# Editing a helical minibinder against a bacterial DUF4440 protein

Here is our target, a bacterial DUF4440 domain-containing protein: MDVALARALERVADGLAAMAVGNPGPYAACWADSADVTLFGAWGPIEKGHHAVTRTFEWVGSRFSDGELVPRYEVVDVSGDLAYTVGLEQGTVRTDDGEARPMTIRVTHVYRRIEDDWWLVHRHADFPPADQRRG

And here is the 84-residue minibinder we start from: SMKEELREAERKIEDVGRKVKKIMEAGVGEEDQAYLENSLVQLDMFKALADDAIADPGNKEAVIYAKNAHEQAKALEREIKKLQ

The predicted pose of the binder on its target:
């Protein structure tokens, strides 16, 4: 794995941990400053552009406290100046003054290499569906 | 718009409600507990969105949708907790 990509993955993991305790800044800092970045959030609308995407992270961070959130990667793949990860984010979250609850979401992140560093350009997240095989 | 977000939240709450009903009818399996816990997180976030809309005086038209979404989320939360 590219050392620069490995560092970017560490920054994202640190950013998710900070988000879980109400600090969105480190995760937001992982995103490219571009009009073309996109977010398909697990609970919210589609967002496009660095400003809209980071405003969403600010809102999410304002809701979370006292949590833990850790990425687990099933796939890490690189092709030229594009990379993506597929996996889970798992841990516990506490929203506003509510109860701490376990959470598992499915996440795809897409990165682009810009001047020898790797930056997030897309996140797609969802809550796993109920067991579809019971249909 | 906030109105559109709240209507989307209502649709997602209804979808969770249908899946919870199926779980109730089939009996709660081991994998269903993770889905039910995730559903409670999702409902907490929808209530937070609704509360923001209710608190913002510039969102008067959205307030009706926000109150409805909040009440639906609370009702479904109560049903899920009965399964746990």
């Amino acid at each position: 794995m590219d050392v620069a990509l490995a560092r970017a993955l560490e920054r994202v993991a640190d950013g998710l941990a900070a988000m879980a305790v109400g600090n969105p800044g480190p995760y937001a800092a992982c995103w490219a400053d571009s009009a073309d970045v996109t977010l398909f959030g697990a609970w919210g609308p589609i967002e496009k552009g660095h400003h809209a995407v980071t405003r969403t992270f600010e809102w999410v961070g304002s809701r979370f406290s006292d949590g833990e959130l850790v990425p687990r990667y099933e796939v890490v793949d690189v092709s030229g100046d594009l990379a993506y990860t597929v996996g889970l984010e798992q841990g516990t979250v506490r929203t506003d003054d509510g109860e701490a609850r376990p959470m598992t979401i499915r996440v795809t992140h897409v990165y682009r290499r810009i001047e020898d560093d790797w930056w997030l350009v897309h996140r797609h997240a969802d809550f796993p569906p109920a067991d579809q095989r019971r249909g | 718009s906030m109105k559109e977000e709240l209507r989307e939240a209502e649709r997602k709450i209804e979808d969770v409600g249908r899946k919870v009903k199926k779980i109730m009818e089939a009996g709660v399996g081991e994998e269903d507990q993770a889905y039910l816990e995730n559903s409670l997180v999702q409902l907490d976030m929808f209530k937070a969105l609704a509360d923001d809309a209710i608190a913002d005086p510039g969102n008067k038209e959205a307030v009706i949708y926000a109150k409805n979404a909040h009440e639906q989320a609370k009702a479904l939360e109560r049903e899920i907790k009965k399964l746990q």

Let's look at the site. The target offers an aromatic and hydrophobic surface built from W43, W59, F64, V93, M103 and F127, with two arginines, R63 and R101, alongside. The binder lays its second helix across it. Every structure and outcome here is computed with a model rather than measured. Each design makes one edit to the current lead, which at first is the starting sequence.

## G27E

When G27E is applied, the predicted hold on the target weakens. Position 27 sits in a binder loop, and neither glycine nor glutamate makes lasting contact with the target. Elsewhere, the binder's D44 and E77 lose their salt bridges to target R101, while its E37 gains one.

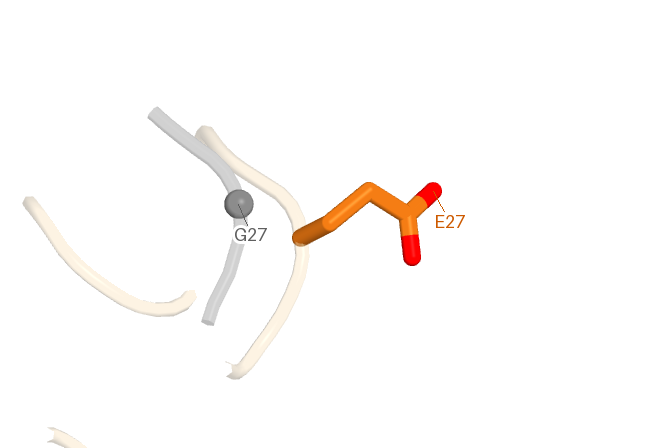
G27E, with no target residue near enough to draw; in these close-ups the old side chain is gray, the new one orange and target residues blue. Here and below, any dashes link polar atoms that lie close in one sampled model; the text counts only contacts that most of the models share.

## G27A

With G27A in place, the modelled binder underperforms the current lead. Alanine doesn't engage the target either, and the same salt bridges rearrange. Since a small neutral residue also costs us, I'd infer that the loop needs backbone angles that come easily only to glycine.

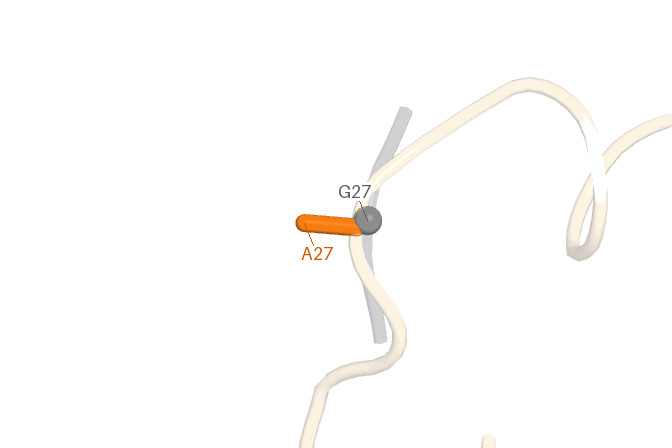
G27A, with no target residue within drawing range.

## D52Q

The D52Q variant is predicted to bind less strongly. On helix 2, the binder's aspartate hydrogen-bonds to target W59 and forms a salt bridge with target R63. Glutamine keeps the hydrogen bond but has no charge to offer the arginine, which probably accounts for the loss.

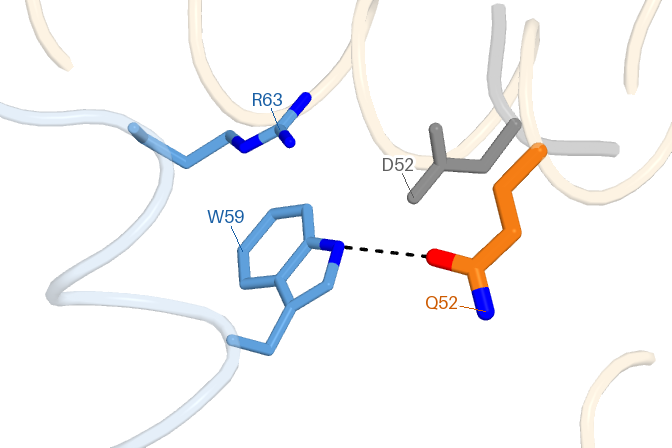
D52Q beside target W59 and R63.

## F46M

Here is the call for F46M: predicted binding is about flat. The helix 2 phenylalanine rests against target W43, and so does methionine. A flexible hydrophobic chain apparently serves as well as a ring, but with no gain we keep phenylalanine.

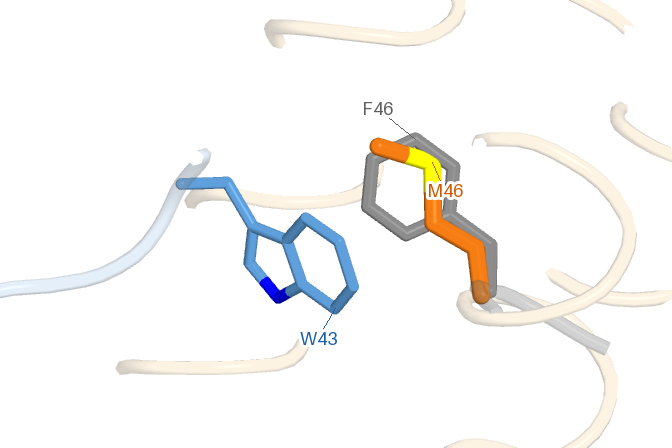
F46M beside target W43.

## D44K

When D44K is applied, the modelled grip weakens sharply. The binder's aspartate, on helix 2, lies against target T95 and pairs with target R101. Lysine still touches T95 but pairs with target D97 instead, and the binder's V41 loses touch with target M103. A positive charge so near R101 likely costs more than the new salt bridge returns.

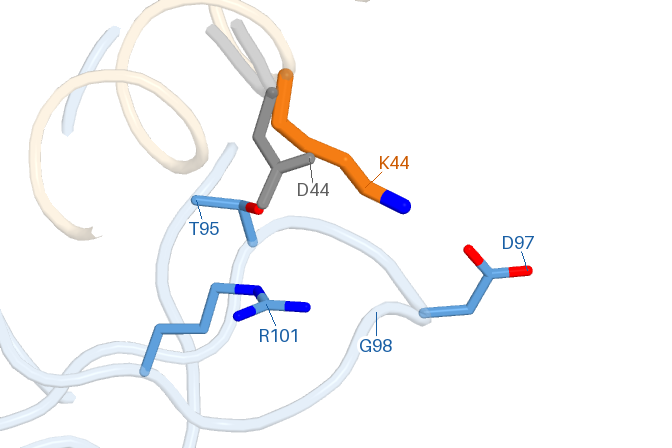
D44K among target T95, D97, G98 and R101.

## K12D

With K12D in place, the binder roughly matches the current lead in the prediction. This helix 1 lysine only grazes target A42, W43 and G44, and aspartate makes no consistent contact. With so little to lose, even a charge reversal seems to be tolerated.

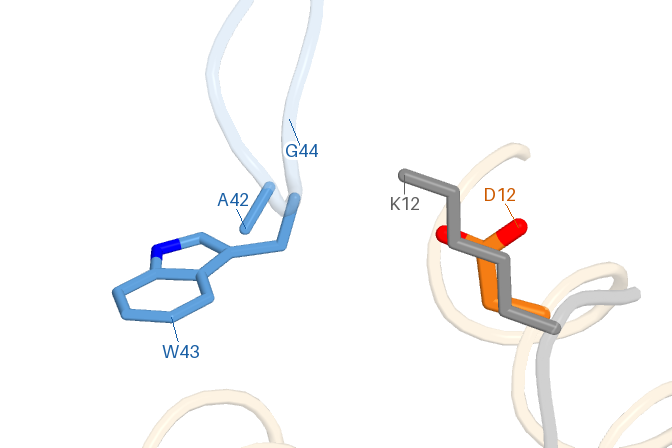
K12D near target A42, W43 and G44.

## D52S

The D52S variant is expected to bind less strongly. Serine is too short to do more than brush target W59, so both the hydrogen bond and the salt bridge to target R63 go. Glutamine and serine each drop that salt bridge, which points to the negative charge as the valuable feature.

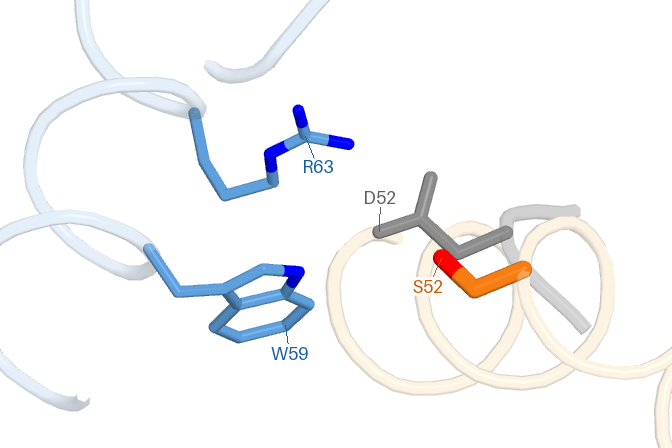
D52S beside target W59 and R63.

## A34L

Here is the call for A34L: predicted binding is up. Alanine on helix 2 falls short of the target, whereas leucine reaches target T104. The longer hydrophobic side chain plausibly covers surface that was going unused. This design becomes the current lead, and we carry L34 forward.

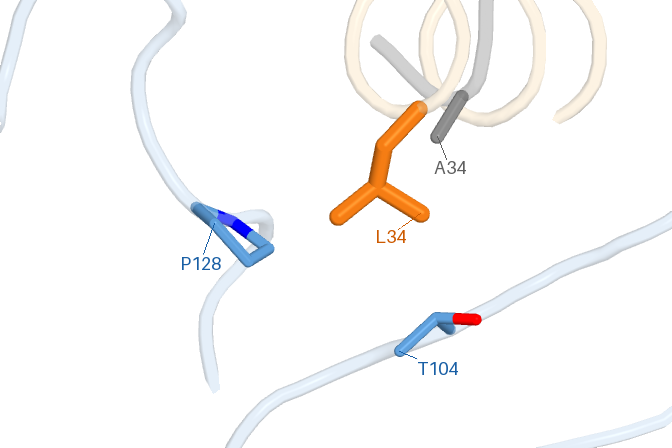
A34L near target T104 and P128.

## E4K

When E4K is applied, modelled binding stays essentially unchanged. We're near the start of helix 1, where neither glutamate nor lysine keeps contact with the target, so the charge has little to act on. The current lead stands.

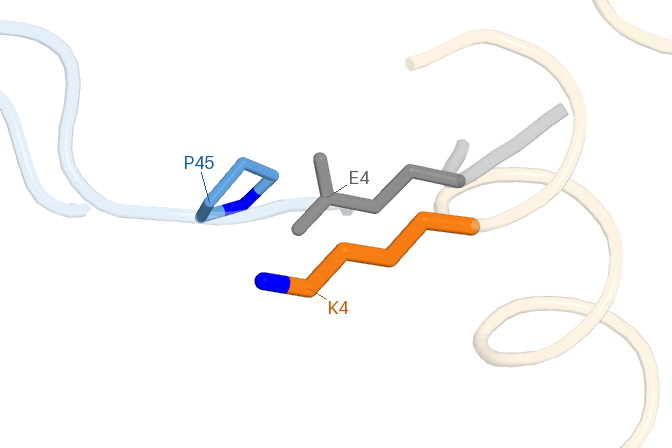
E4K with target P45 nearby.

## V41W

With V41W in place, the binder is predicted to roughly match the current lead. Valine, midway along helix 2, sits against target V93, R101 and M103. Tryptophan keeps M103 and trades the others for the target's aromatic W43, F64 and F127. Meanwhile the binder's E77 and K81 lose salt bridges, so gains and losses may cancel.

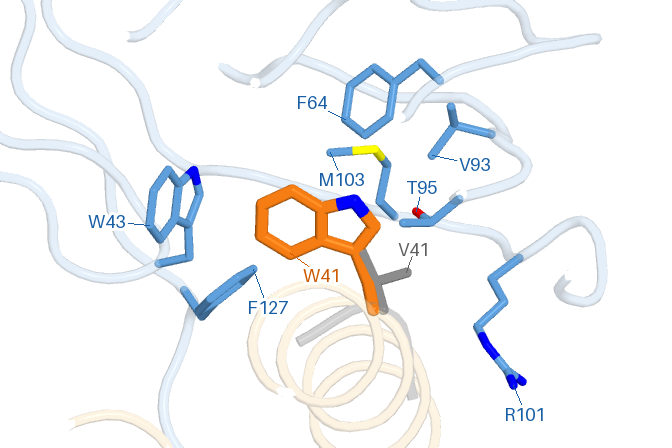
V41W among target W43, F64, V93, R101, M103 and F127.

## V41I

The V41I variant is predicted to bind more strongly. Isoleucine keeps valine's partners and also reaches target W43, so the extra carbon probably improves the fit. The binder shifts on the target, too: its E37 takes over the salt bridge to target R101 from D44, which now hydrogen-bonds to target T95, and its L34 leaves target T104. The gain may belong partly to that rearrangement. The current lead now carries L34 and I41.

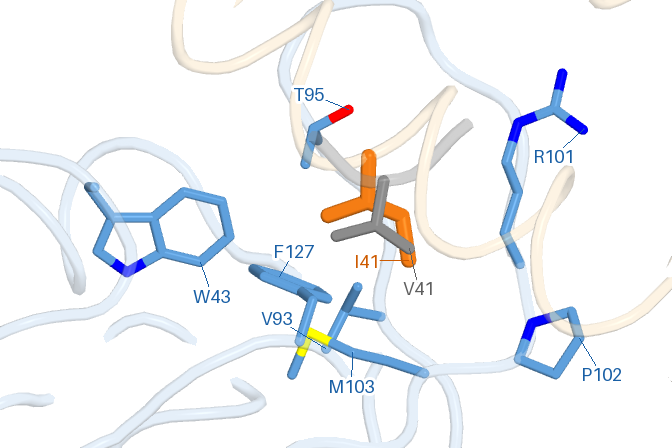
V41I among target W43, V93, R101 and M103.

## M45I

Here is the call for M45I: computed binding is roughly level. This helix 2 methionine stretches across target W43, W59, V60, R63 and F64. The shorter isoleucine keeps only the tryptophans, while the binder's L49 picks up W43. That may compensate, and we stay with methionine.

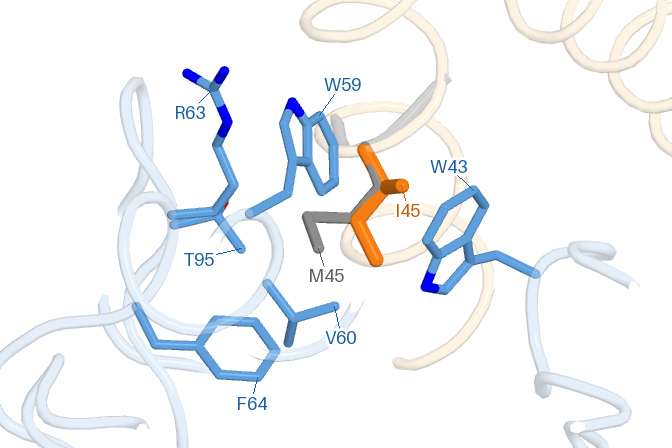
M45I among target W43, W59, V60, R63 and F64.

## E37Y

When E37Y is applied, the predicted interaction weakens. In the current lead, this helix 2 glutamate pairs with target R101 and leans on target P102. Tyrosine touches both but cannot form the salt bridge. Packing alone appears to be a poor substitute for charge here.

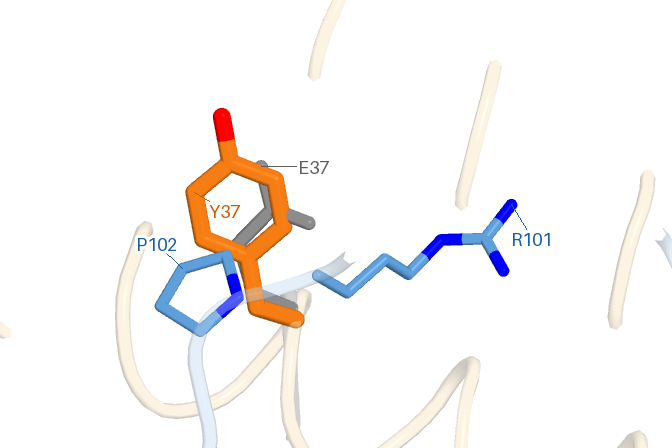
E37Y beside target R101 and P102.

## L40M

With L40M in place, the modelled binder keeps pace with the current lead. Leucine and methionine both lie against target R101 from helix 2. An arginine has a nonpolar stretch behind its charged tip, and either residue presumably suits it. Leucine stays.

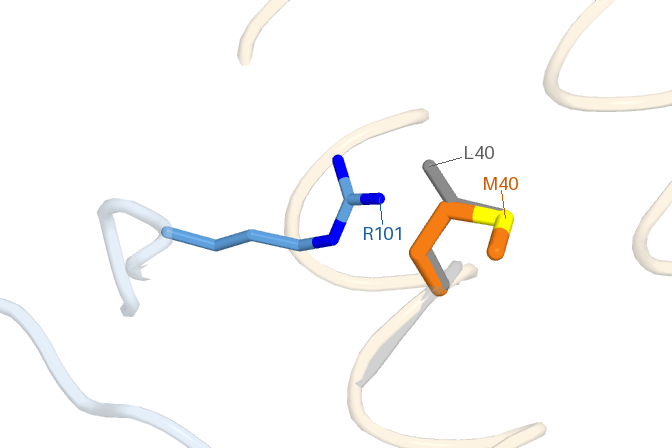
L40M beside target R101.

## I41D

The I41D variant is expected to bind far less strongly. Aspartate still touches target R101 and M103 but loses target W43 and V93, and it forms no salt bridge with the arginine. We have likely pushed a charge into a greasy pocket, stripping away its water with nothing in return.

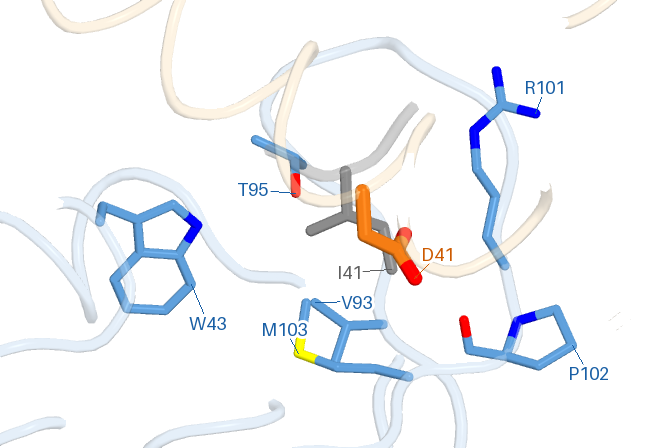
I41D among target W43, V93, R101 and M103.

## M45F

Here is the call for M45F: predicted binding hardly moves. Phenylalanine keeps methionine's contacts with target W43, W59, R63 and F64, missing only V60. This patch seems to accept hydrophobic side chains of quite different shapes, so methionine remains.

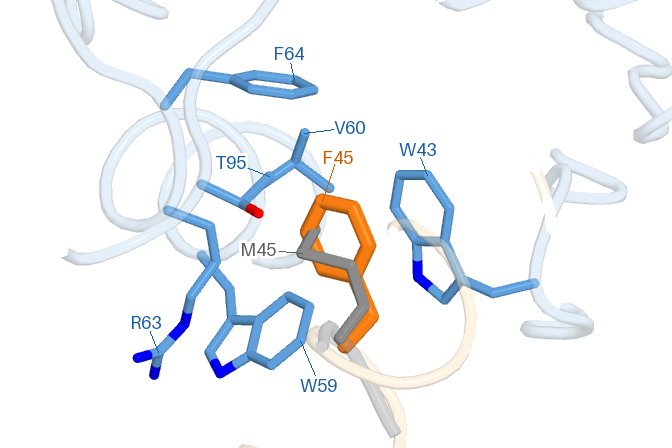
M45F among target W43, W59, V60, R63 and F64.

## E61K

When E61K is applied, the modelled hold on the target strengthens. We're now on helix 3, where glutamate pairs with target R55 but also sits close to the like-charged target E47. Lysine gives up R55 and forms a salt bridge with E47. Turning that repulsion into attraction probably outweighs the loss. K61 joins L34 and I41 in the current lead.

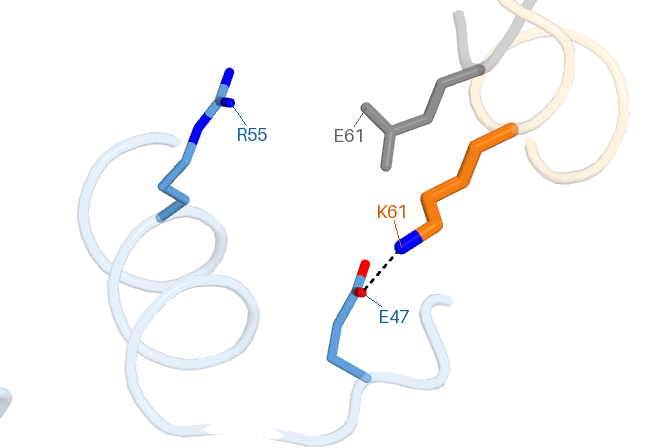
E61K near target E47 and R55.

## I41L

With I41L in place, the binder is predicted to underperform the current lead. Both isomers touch target V93, R101 and M103, so those contacts don't explain the drop. Nearby, the binder's L34 loses target P102, and its D44 swaps the hydrogen bond to target T95 for a salt bridge with R101. Leucine's different branching may seat the helix less well, and we keep isoleucine.

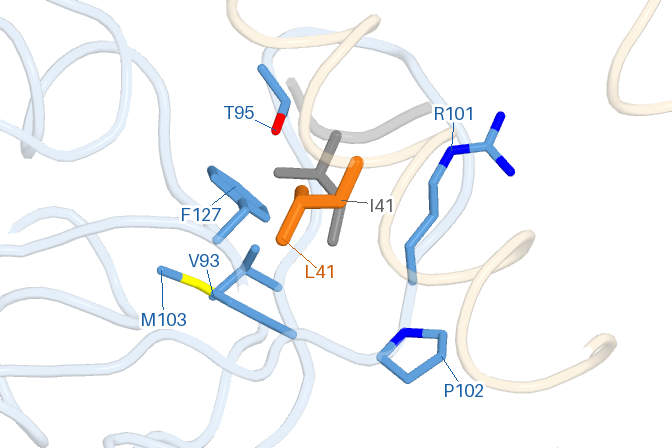
I41L among target V93, R101 and M103.

## A34L, V41I and E61K together

The best design overall combines these three edits: SMKEELREAERKIEDVGRKVKKIMEAGVGEEDQLYLENSLIQLDMFKALADDAIADPGNKKAVIYAKNAHEQAKALEREIKKLQ

It is predicted to bind far better than the starting sequence, and its modelled interface is a confident one.

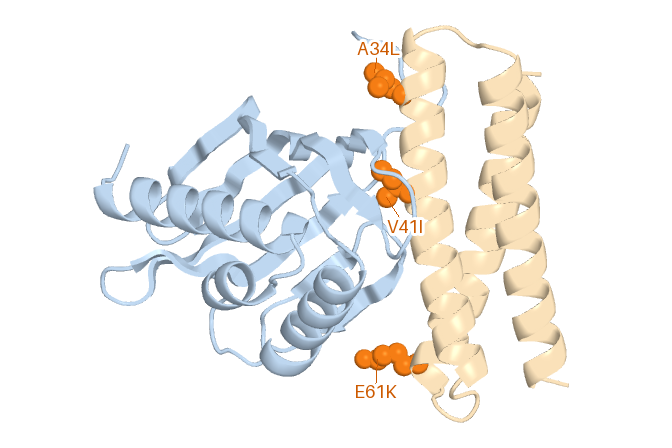
The whole final complex, with the target pale blue, the binder pale orange and the side chains changed by A34L, V41I and E61K as orange spheres.

## What this target wants

The predictions favor a hydrophobic face on the binder's helix 2. Position 41, against target V93, R101 and M103, does best with isoleucine; leucine falls short, and aspartate is very costly. Positions 40, 45 and 46 accept the other hydrophobic residues tried. At 34, leucine does better than alanine and ends up against target P102.

Around that face, the predictions favor charges that complement the target: glutamate at binder position 37 for target R101, aspartate at 52 for R63 and W59, and lysine at 61 for E47. Aspartate at 44 finishes hydrogen-bonded to target T95. In the final model, the binder's Y35, N38, Q42, Y65 and Q72 also contribute contacts, though no edit tests them.

So, going by these predictions, avoid an acid at binder position 41, a lysine at 44, and losing the charge at 37 or 52. And keep the loop glycine at 27, which seems to matter even without touching the target.